# Reading an antibody interface on an HMA domain

The starting design is an antibody Fv set against an HMA domain-containing protein from unclassified Actinomycetota. All structures and binding effects here are computed predictions, and none is a laboratory measurement.

Target: MDAVHIRTHGLEDDECAARVEMSICHLDGVASVIAVKSLDITSVLYFEDRVAPEDLLRAVRDAGFDAEIVRPEALAVAS

Starting design: VH: QVQLVQSGAEVKKPGASVKVSCETSGYTFTDHSISWVRQAPGHGLEWMGWINTNNGDTNYAQKLQGRVTMTTDTSTSTAYMELRSLRSDDTAVYYCARGELFSLLPGYWGQGTLVTVSS VL: DIQMTQSPSSVSASVGDRVTITCRASQGIYGYFAWFQHKPGKAPKLLIYAADELQSGVPSRFSGSGSGTDFTLTISSLQPEDFATYYCQQLEGDPFTFGQGTRLEIK

Folding the sequences together gives this model.
């Protein structure tokens, strides 16, 4: 099981967060999703043999959000 | 109201197995995951593993791999944790906890089950 | 494994004080960070999730902050019922480890 972090522009309120979470939570191989409003990040725990990060990114975009995958180096610098 | 009610305290000998039950109510069982956490006397909390109640996917702490099995019975809305080949350092209070709607974050907890392993 | 190191190990404070507890992760954490309160004889209680989101039913005197490796739980005005041990947890990478705990004692 692995984690991916998706920059999700415009996570302004709980309704936006819930919309993103709903678009991902039922995808096969997704274990957990949290849309973090304070960071504009959607964090997903998934089984890497059943779903790809690109599929998760597409689901965020289909929910109506500009999005890109966050690289681990960017997190370490931002802390 | 969400409730998680665990089975009663158990006393076991080294080498035996224990199966703790976690009966849930007040919500749709398959919409939320179940995690298991234990606390040995004088120690902090230790995560043991997790089960997806909808499809049966599991993820176990590596130190327990091969000794632990987590299962569910959707007809009774009950989760189970079995720990095999018990050792004295498995003496702990065992908790089940329900994840949030979309996440593994344990928002609701059972009352705990004391398992004592002694010769 | 991601190690979670809390400080201080214990703290003694008076009713009305502002108390701050910290948790440092051995590697970066995004949204999978939580704080729990644990009182003797009771189940743990989720206080804060996603580093800064207050769980329903938790008093507003509790707040969380931080990102990356450094996280903070703050109680803005300590109450007698806040006597407990506080734990951080990460769910970023398995095993989903807890910090060692911070025991809060009321003077």

Residues are numbered sequentially along each chain, without an antibody numbering scheme. CDR-H3 lies against target strand residues S32 to I34 and reaches the helix bearing E21, M22 and C25. CDR-H2 meets target M1, A31, F47 and R50, while CDR-L1 covers target H5, I41, S43 and L45. Each design is compared with the template, the best design so far.

## Design 1: VH L105G + VL Y32D + VL E92Y

VH L105 packs on target I34, and VL E92 hydrogen-bonds to target H5. VL Y32 hydrogen-bonds to target S32, V33 and S43 and packs against I34 and L45. This variant is predicted to lose much affinity. It cannot be placed reliably on the target. Lost packing and a new charge near hydrophobic residues are plausible causes.

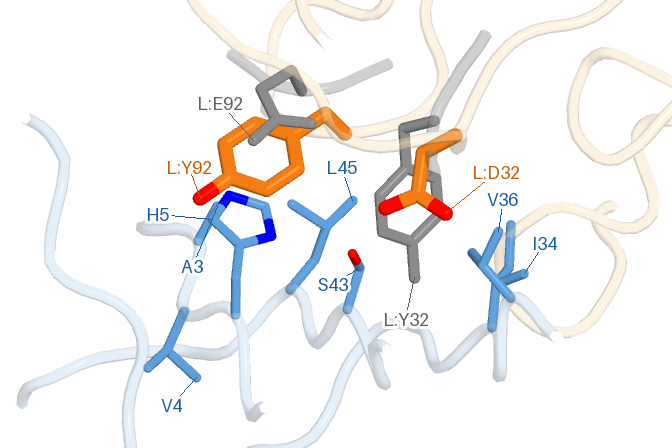
VL Y32D + E92Y laid onto the earlier pose near target H5, I34, S43 and L45, with old side chains gray, new ones orange and target residues blue. Throughout, dashed lines are the polar contacts of just the one model drawn; the text goes by what most predictions agree on, which may be fewer bonds.

## Design 2: VL Y30E

VL Y30, in CDR-L1, rests on target H5, I41, V70 and L75. The mutation is predicted to leave the binder less able to bind. Glutamate keeps only H5 and L75, and VL G31 loses its backbone hydrogen bond to target S43. A carboxylate probably suits this largely nonpolar patch poorly.

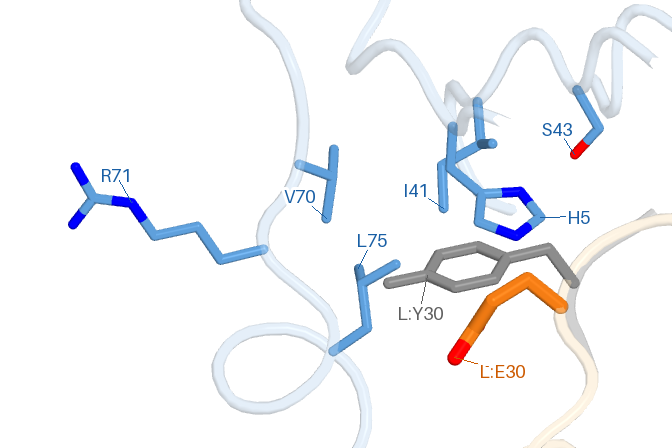
VL Y30E with target H5, I41, V70 and L75.

## Design 3: VL Y32M + VL D94S

VL Y32 makes several hydrogen bonds to the target strands, whereas VL D94 has no lasting contact. With these mutations, the predicted hold tightens, and this design becomes the template. Methionine packs on target S43, V44 and L45, though the tyrosine's hydrogen bonds and that of VL G31 are gone. A flexible nonpolar chain may fit the sheet better, but removing the charge at VL 94 could also contribute.

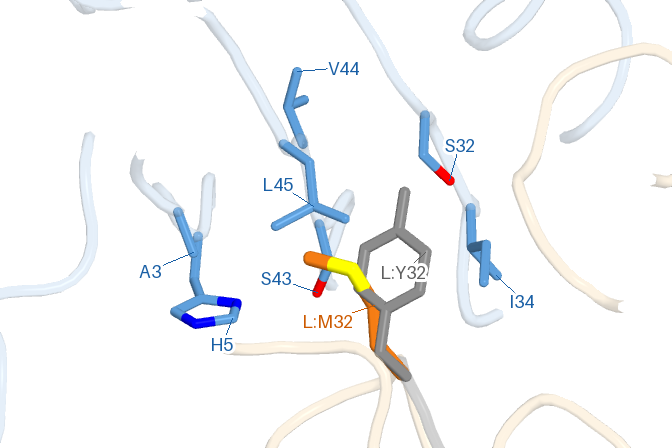
VL Y32M with target S43, V44 and L45.

## Design 4: VH F102H + VL E53D + VL E92D

VH F102, in CDR-H3, packs on target E21, M22 and C25 and pairs its backbone with V33. VL E53 forms a salt bridge with target K37, and VL E92 bonds to H5. The variant is predicted to lose affinity and is set aside. Histidine loses the E21 contact and VL D53 loses the bridge, while VL D92 keeps its bond. Shorter reach at either of the first two sites may be responsible.

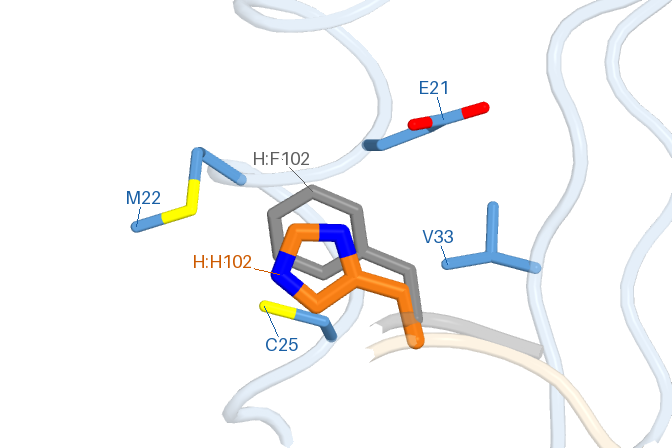
VH F102H with target E21, M22, C25 and V33.

## Design 5: VH T58A + VH F102N + VL F96N

VH T58 grazes target F47, VH F102 lies on the helix, and VL F96, in CDR-L3, packs on target M1 and L45. These mutations are expected to leave the binder far less able to bind. VH N102 retains C25 and the backbone bond, but VH A58 and VL N96 make no sustained contact, and VL A50 leaves target V36. Lost nonpolar packing is a likely cost, though no single mutation can be blamed.

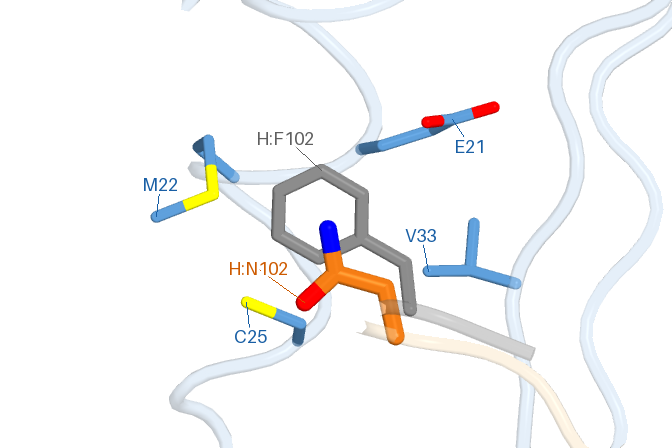
VH F102N with target E21, M22, C25 and V33.

## Design 6: VH D57E + VH F102E + VL G31R

VH D57, in CDR-H2, packs on target F47 and forms a salt bridge with R50. VH F102 touches target E21, and VL G31 brushes I34, V36 and S43. With this trio, the predicted hold loosens greatly, and no dependable pose emerges. Glutamate at VH 102 may repel target E21, or arginine may be awkward beside the nonpolar strand residues.

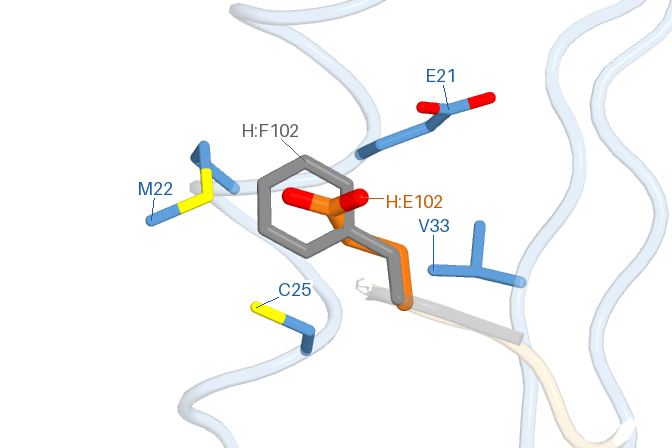
VH F102E with target E21, M22, C25 and V33.

## Design 7: VH W50F

VH W50, in CDR-H2, packs on target A31 and F47. The W50F variant is predicted to gain affinity and becomes the template. Phenylalanine packs on target M1 instead. The smaller ring may settle more easily between the proteins, although the contacts alone do not explain the gain.

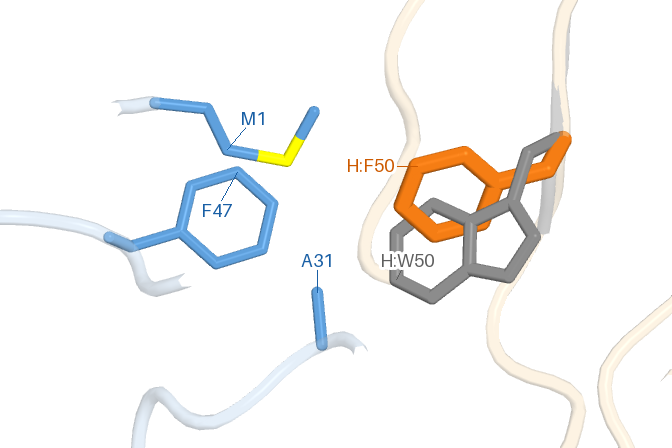
VH W50F with target M1, A31 and F47.

## Design 8: VH F50W + VL Y30F

VH F50 touches target M1, and VL Y30 covers target H5, I41, V70 and L75. The pair is predicted to leave the binder less able to bind, so the template stays. VL F30 keeps all four partners, and tryptophan reaches target M1, A31 and F47. Given design 7, the returning tryptophan is the likelier cause, despite touching more residues.

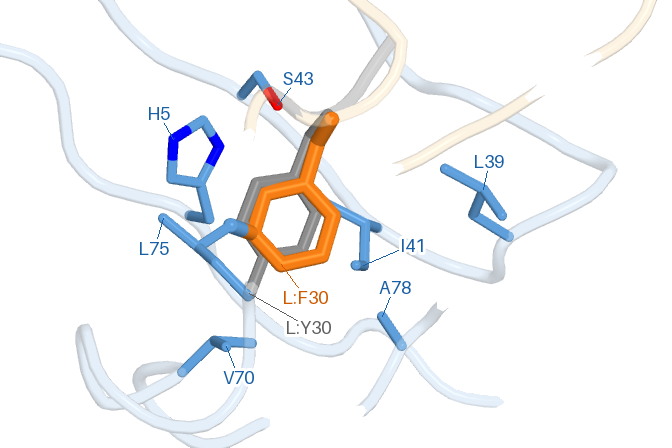
VL Y30F with target H5, I41, V70 and L75.

## Design 9: VL Y30F

VL Y30, on the same patch, now loses its hydroxyl with no accompanying mutation. With Y30F, the predicted hold is essentially unchanged, and the template keeps tyrosine. Phenylalanine preserves the contacts and adds target L39. The hydroxyl seems dispensable, which points to tryptophan as the cost in design 8.

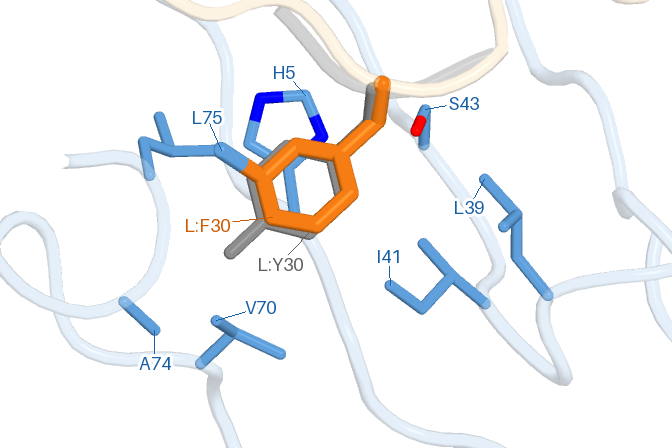
VL Y30F with target H5, L39, I41, V70 and L75.

## Design 10: VL L91I

VL L91, in CDR-L3, only skims target L45. The L91I variant is predicted to keep about the same affinity and is not carried forward. Isoleucine lightly meets target S32, I34 and L45, with small gains and losses of packing nearby. This marginal position apparently accepts either isomer.

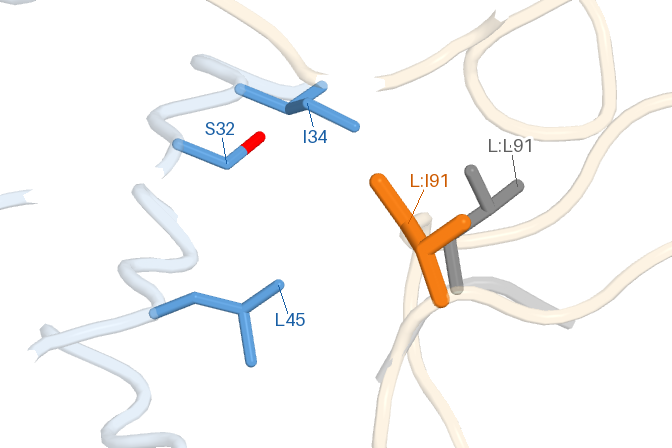
VL L91I with target S32, I34 and L45.

## Design 11: VH D57N + VH S103N

VH D57 contacts target F47 and R50, and VH S103, in CDR-H3, packs on target I34. The variant is expected to leave the binder less able to bind and is dropped. Neutral N57 cannot form the salt bridge and scarcely reaches R50, while N103 only brushes target S32 to I34. Either loss could explain the result.

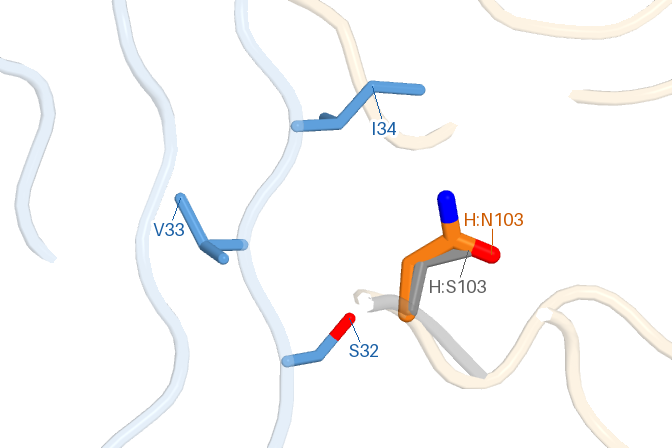
VH S103N with target S32, V33 and I34.

## Design 12: VL Y30M + VL M32V + VL E92A

VL Y30 covers its nonpolar patch, VL M32 lies on target S43 to L45, and VL E92 bonds to and packs on target H5. With these mutations, the predicted hold loosens, and the template stands. M30 keeps the tyrosine's partners, but V32 trades target V44 and L45 for I34, and A92 loses the hydrogen bond. The two shortened side chains are the likelier causes.

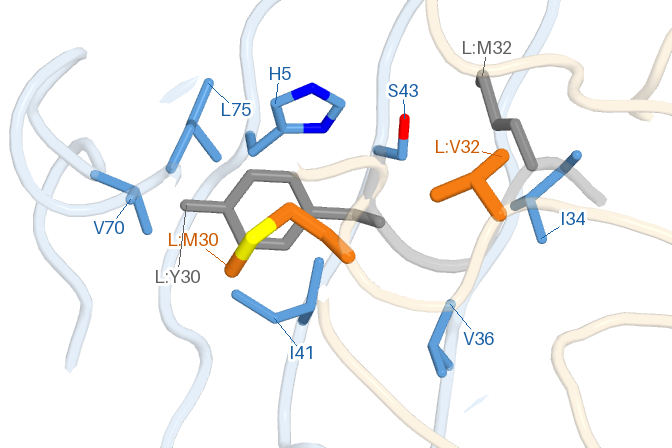
VL Y30M + M32V with target H5, I34, I41, S43, V70 and L75.

## Design 13: VH D57E + VH L104Y + VL G28T

VH D57 meets target F47 and R50. VH L104, in CDR-H3, packs on target S32 and bonds to it through its backbone, while VL G28 grazes target L75. This variant is predicted to lose much affinity and is discarded. VH E57 keeps the bridge but leaves F47, VH N59 leaves target M1, and VL T28 makes no stable contact. VH Y104 gains target A31 and L45 but exchanges the S32 bond for one to the A31 backbone. Its bulk may disturb the fit, though D57E is also suspect.

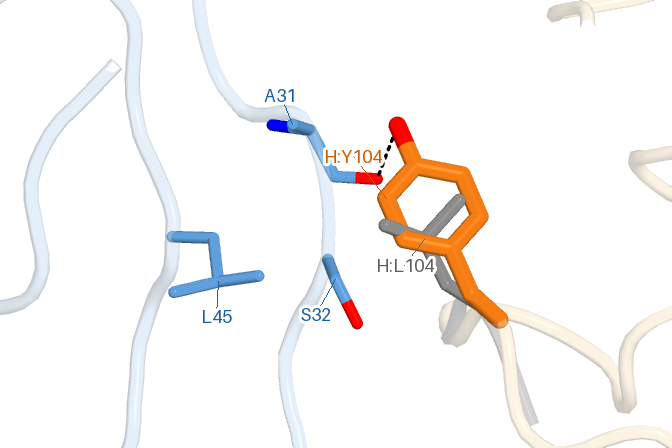
VH L104Y with target A31, S32 and L45.

## Design 14: VH F102N + VL I29V + VL G31H

VH F102 packs on the target helix, VL I29 has no persistent contact, and VL G31 lightly touches target V36, L39 and S43. These mutations are predicted to leave the binder better able to bind, giving a new template.

VH N102 hydrogen-bonds to target E21 and keeps C25 and the V33 backbone bond. VL H31 packs on target H5, L39 and I41 and hydrogen-bonds to S43, while VL Y30 gives up I41 and V70. VH F50 gains target A31 and F47, though VH D57 now lies near the like-charged target D28. The new bonds and packing plausibly drive the gain together. F102N also appears in design 5, so its value may depend on the mutations around it.

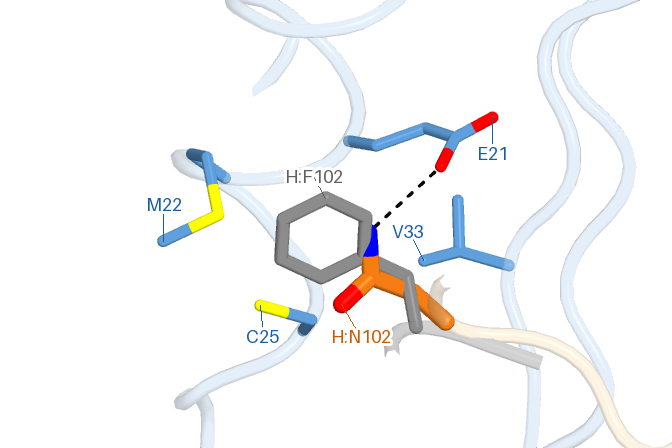
VH F102N with target E21, M22, C25 and V33.

## Design 15: VH E100L

VH E100, in CDR-H3, has no lasting target contact. With E100L, the predicted hold is about the same, and the template keeps glutamate. Leucine does not engage the target either, which probably explains the indifference.

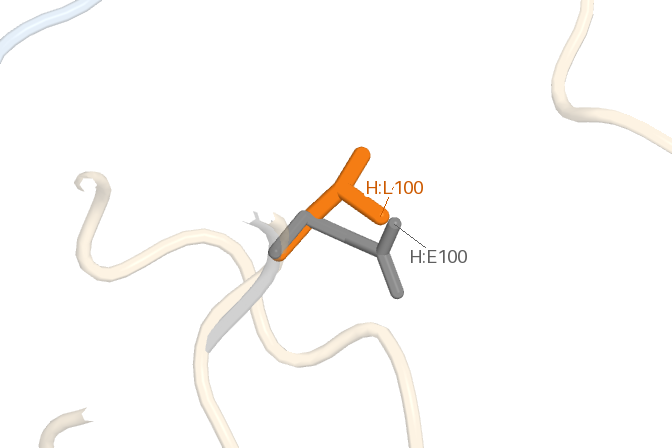
VH E100L, with no target residue close enough to draw.

## What this target wants from a binder

Design 14 is the best overall, with a confidently modelled interface and predicted binding far better than at the start. It carries VH W50F + F102N and VL I29V + G31H + Y32M + D94S.

Final design: VH: QVQLVQSGAEVKKPGASVKVSCETSGYTFTDHSISWVRQAPGHGLEWMGFINTNNGDTNYAQKLQGRVTMTTDTSTSTAYMELRSLRSDDTAVYYCARGELNSLLPGYWGQGTLVTVSS VL: DIQMTQSPSSVSASVGDRVTITCRASQGVYHMFAWFQHKPGKAPKLLIYAADELQSGVPSRFSGSGSGTDFTLTISSLQPEDFATYYCQQLEGSPFTFGQGTRLEIK

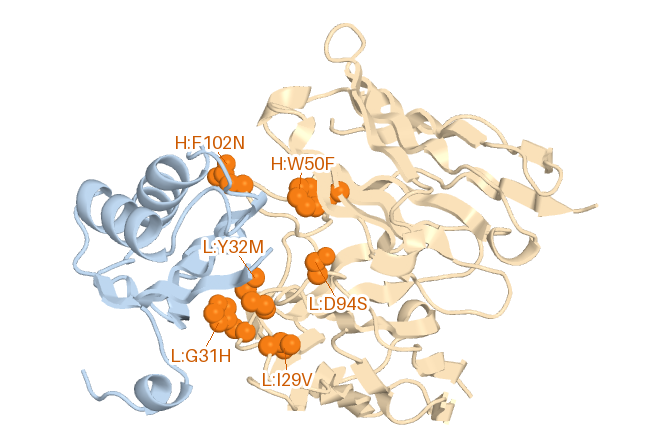
The final complex, with the target pale blue, the binder pale orange and side chains that differ from the start as orange spheres.

The predictions favor a CDR-H3 whose backbone bonds to target S32 and V33, with VH S103 and L104 packed against that strand. Beside target E21, the best design has a neutral hydrogen-bond donor at VH 102. Around target M1, F47 and L45, the predictions favor phenylalanine over tryptophan at VH 50 and support keeping VL F96. VH D57 supplies the salt bridge to target R50.

Near target H5 and S43, the favored set is an aromatic ring at VL 30, histidine at VL 31, methionine at VL 32 and a hydrogen-bonding glutamate at VL 92. Several of these preferences rest on combined mutations and remain tentative.

The predictions argue against an acid at VL 30 and, less directly, against acids at VL 32 or VH 102, extra bulk at VH 104, and shortening or neutralizing the salt-bridging side chains. Touching more target residues does not by itself improve predicted binding.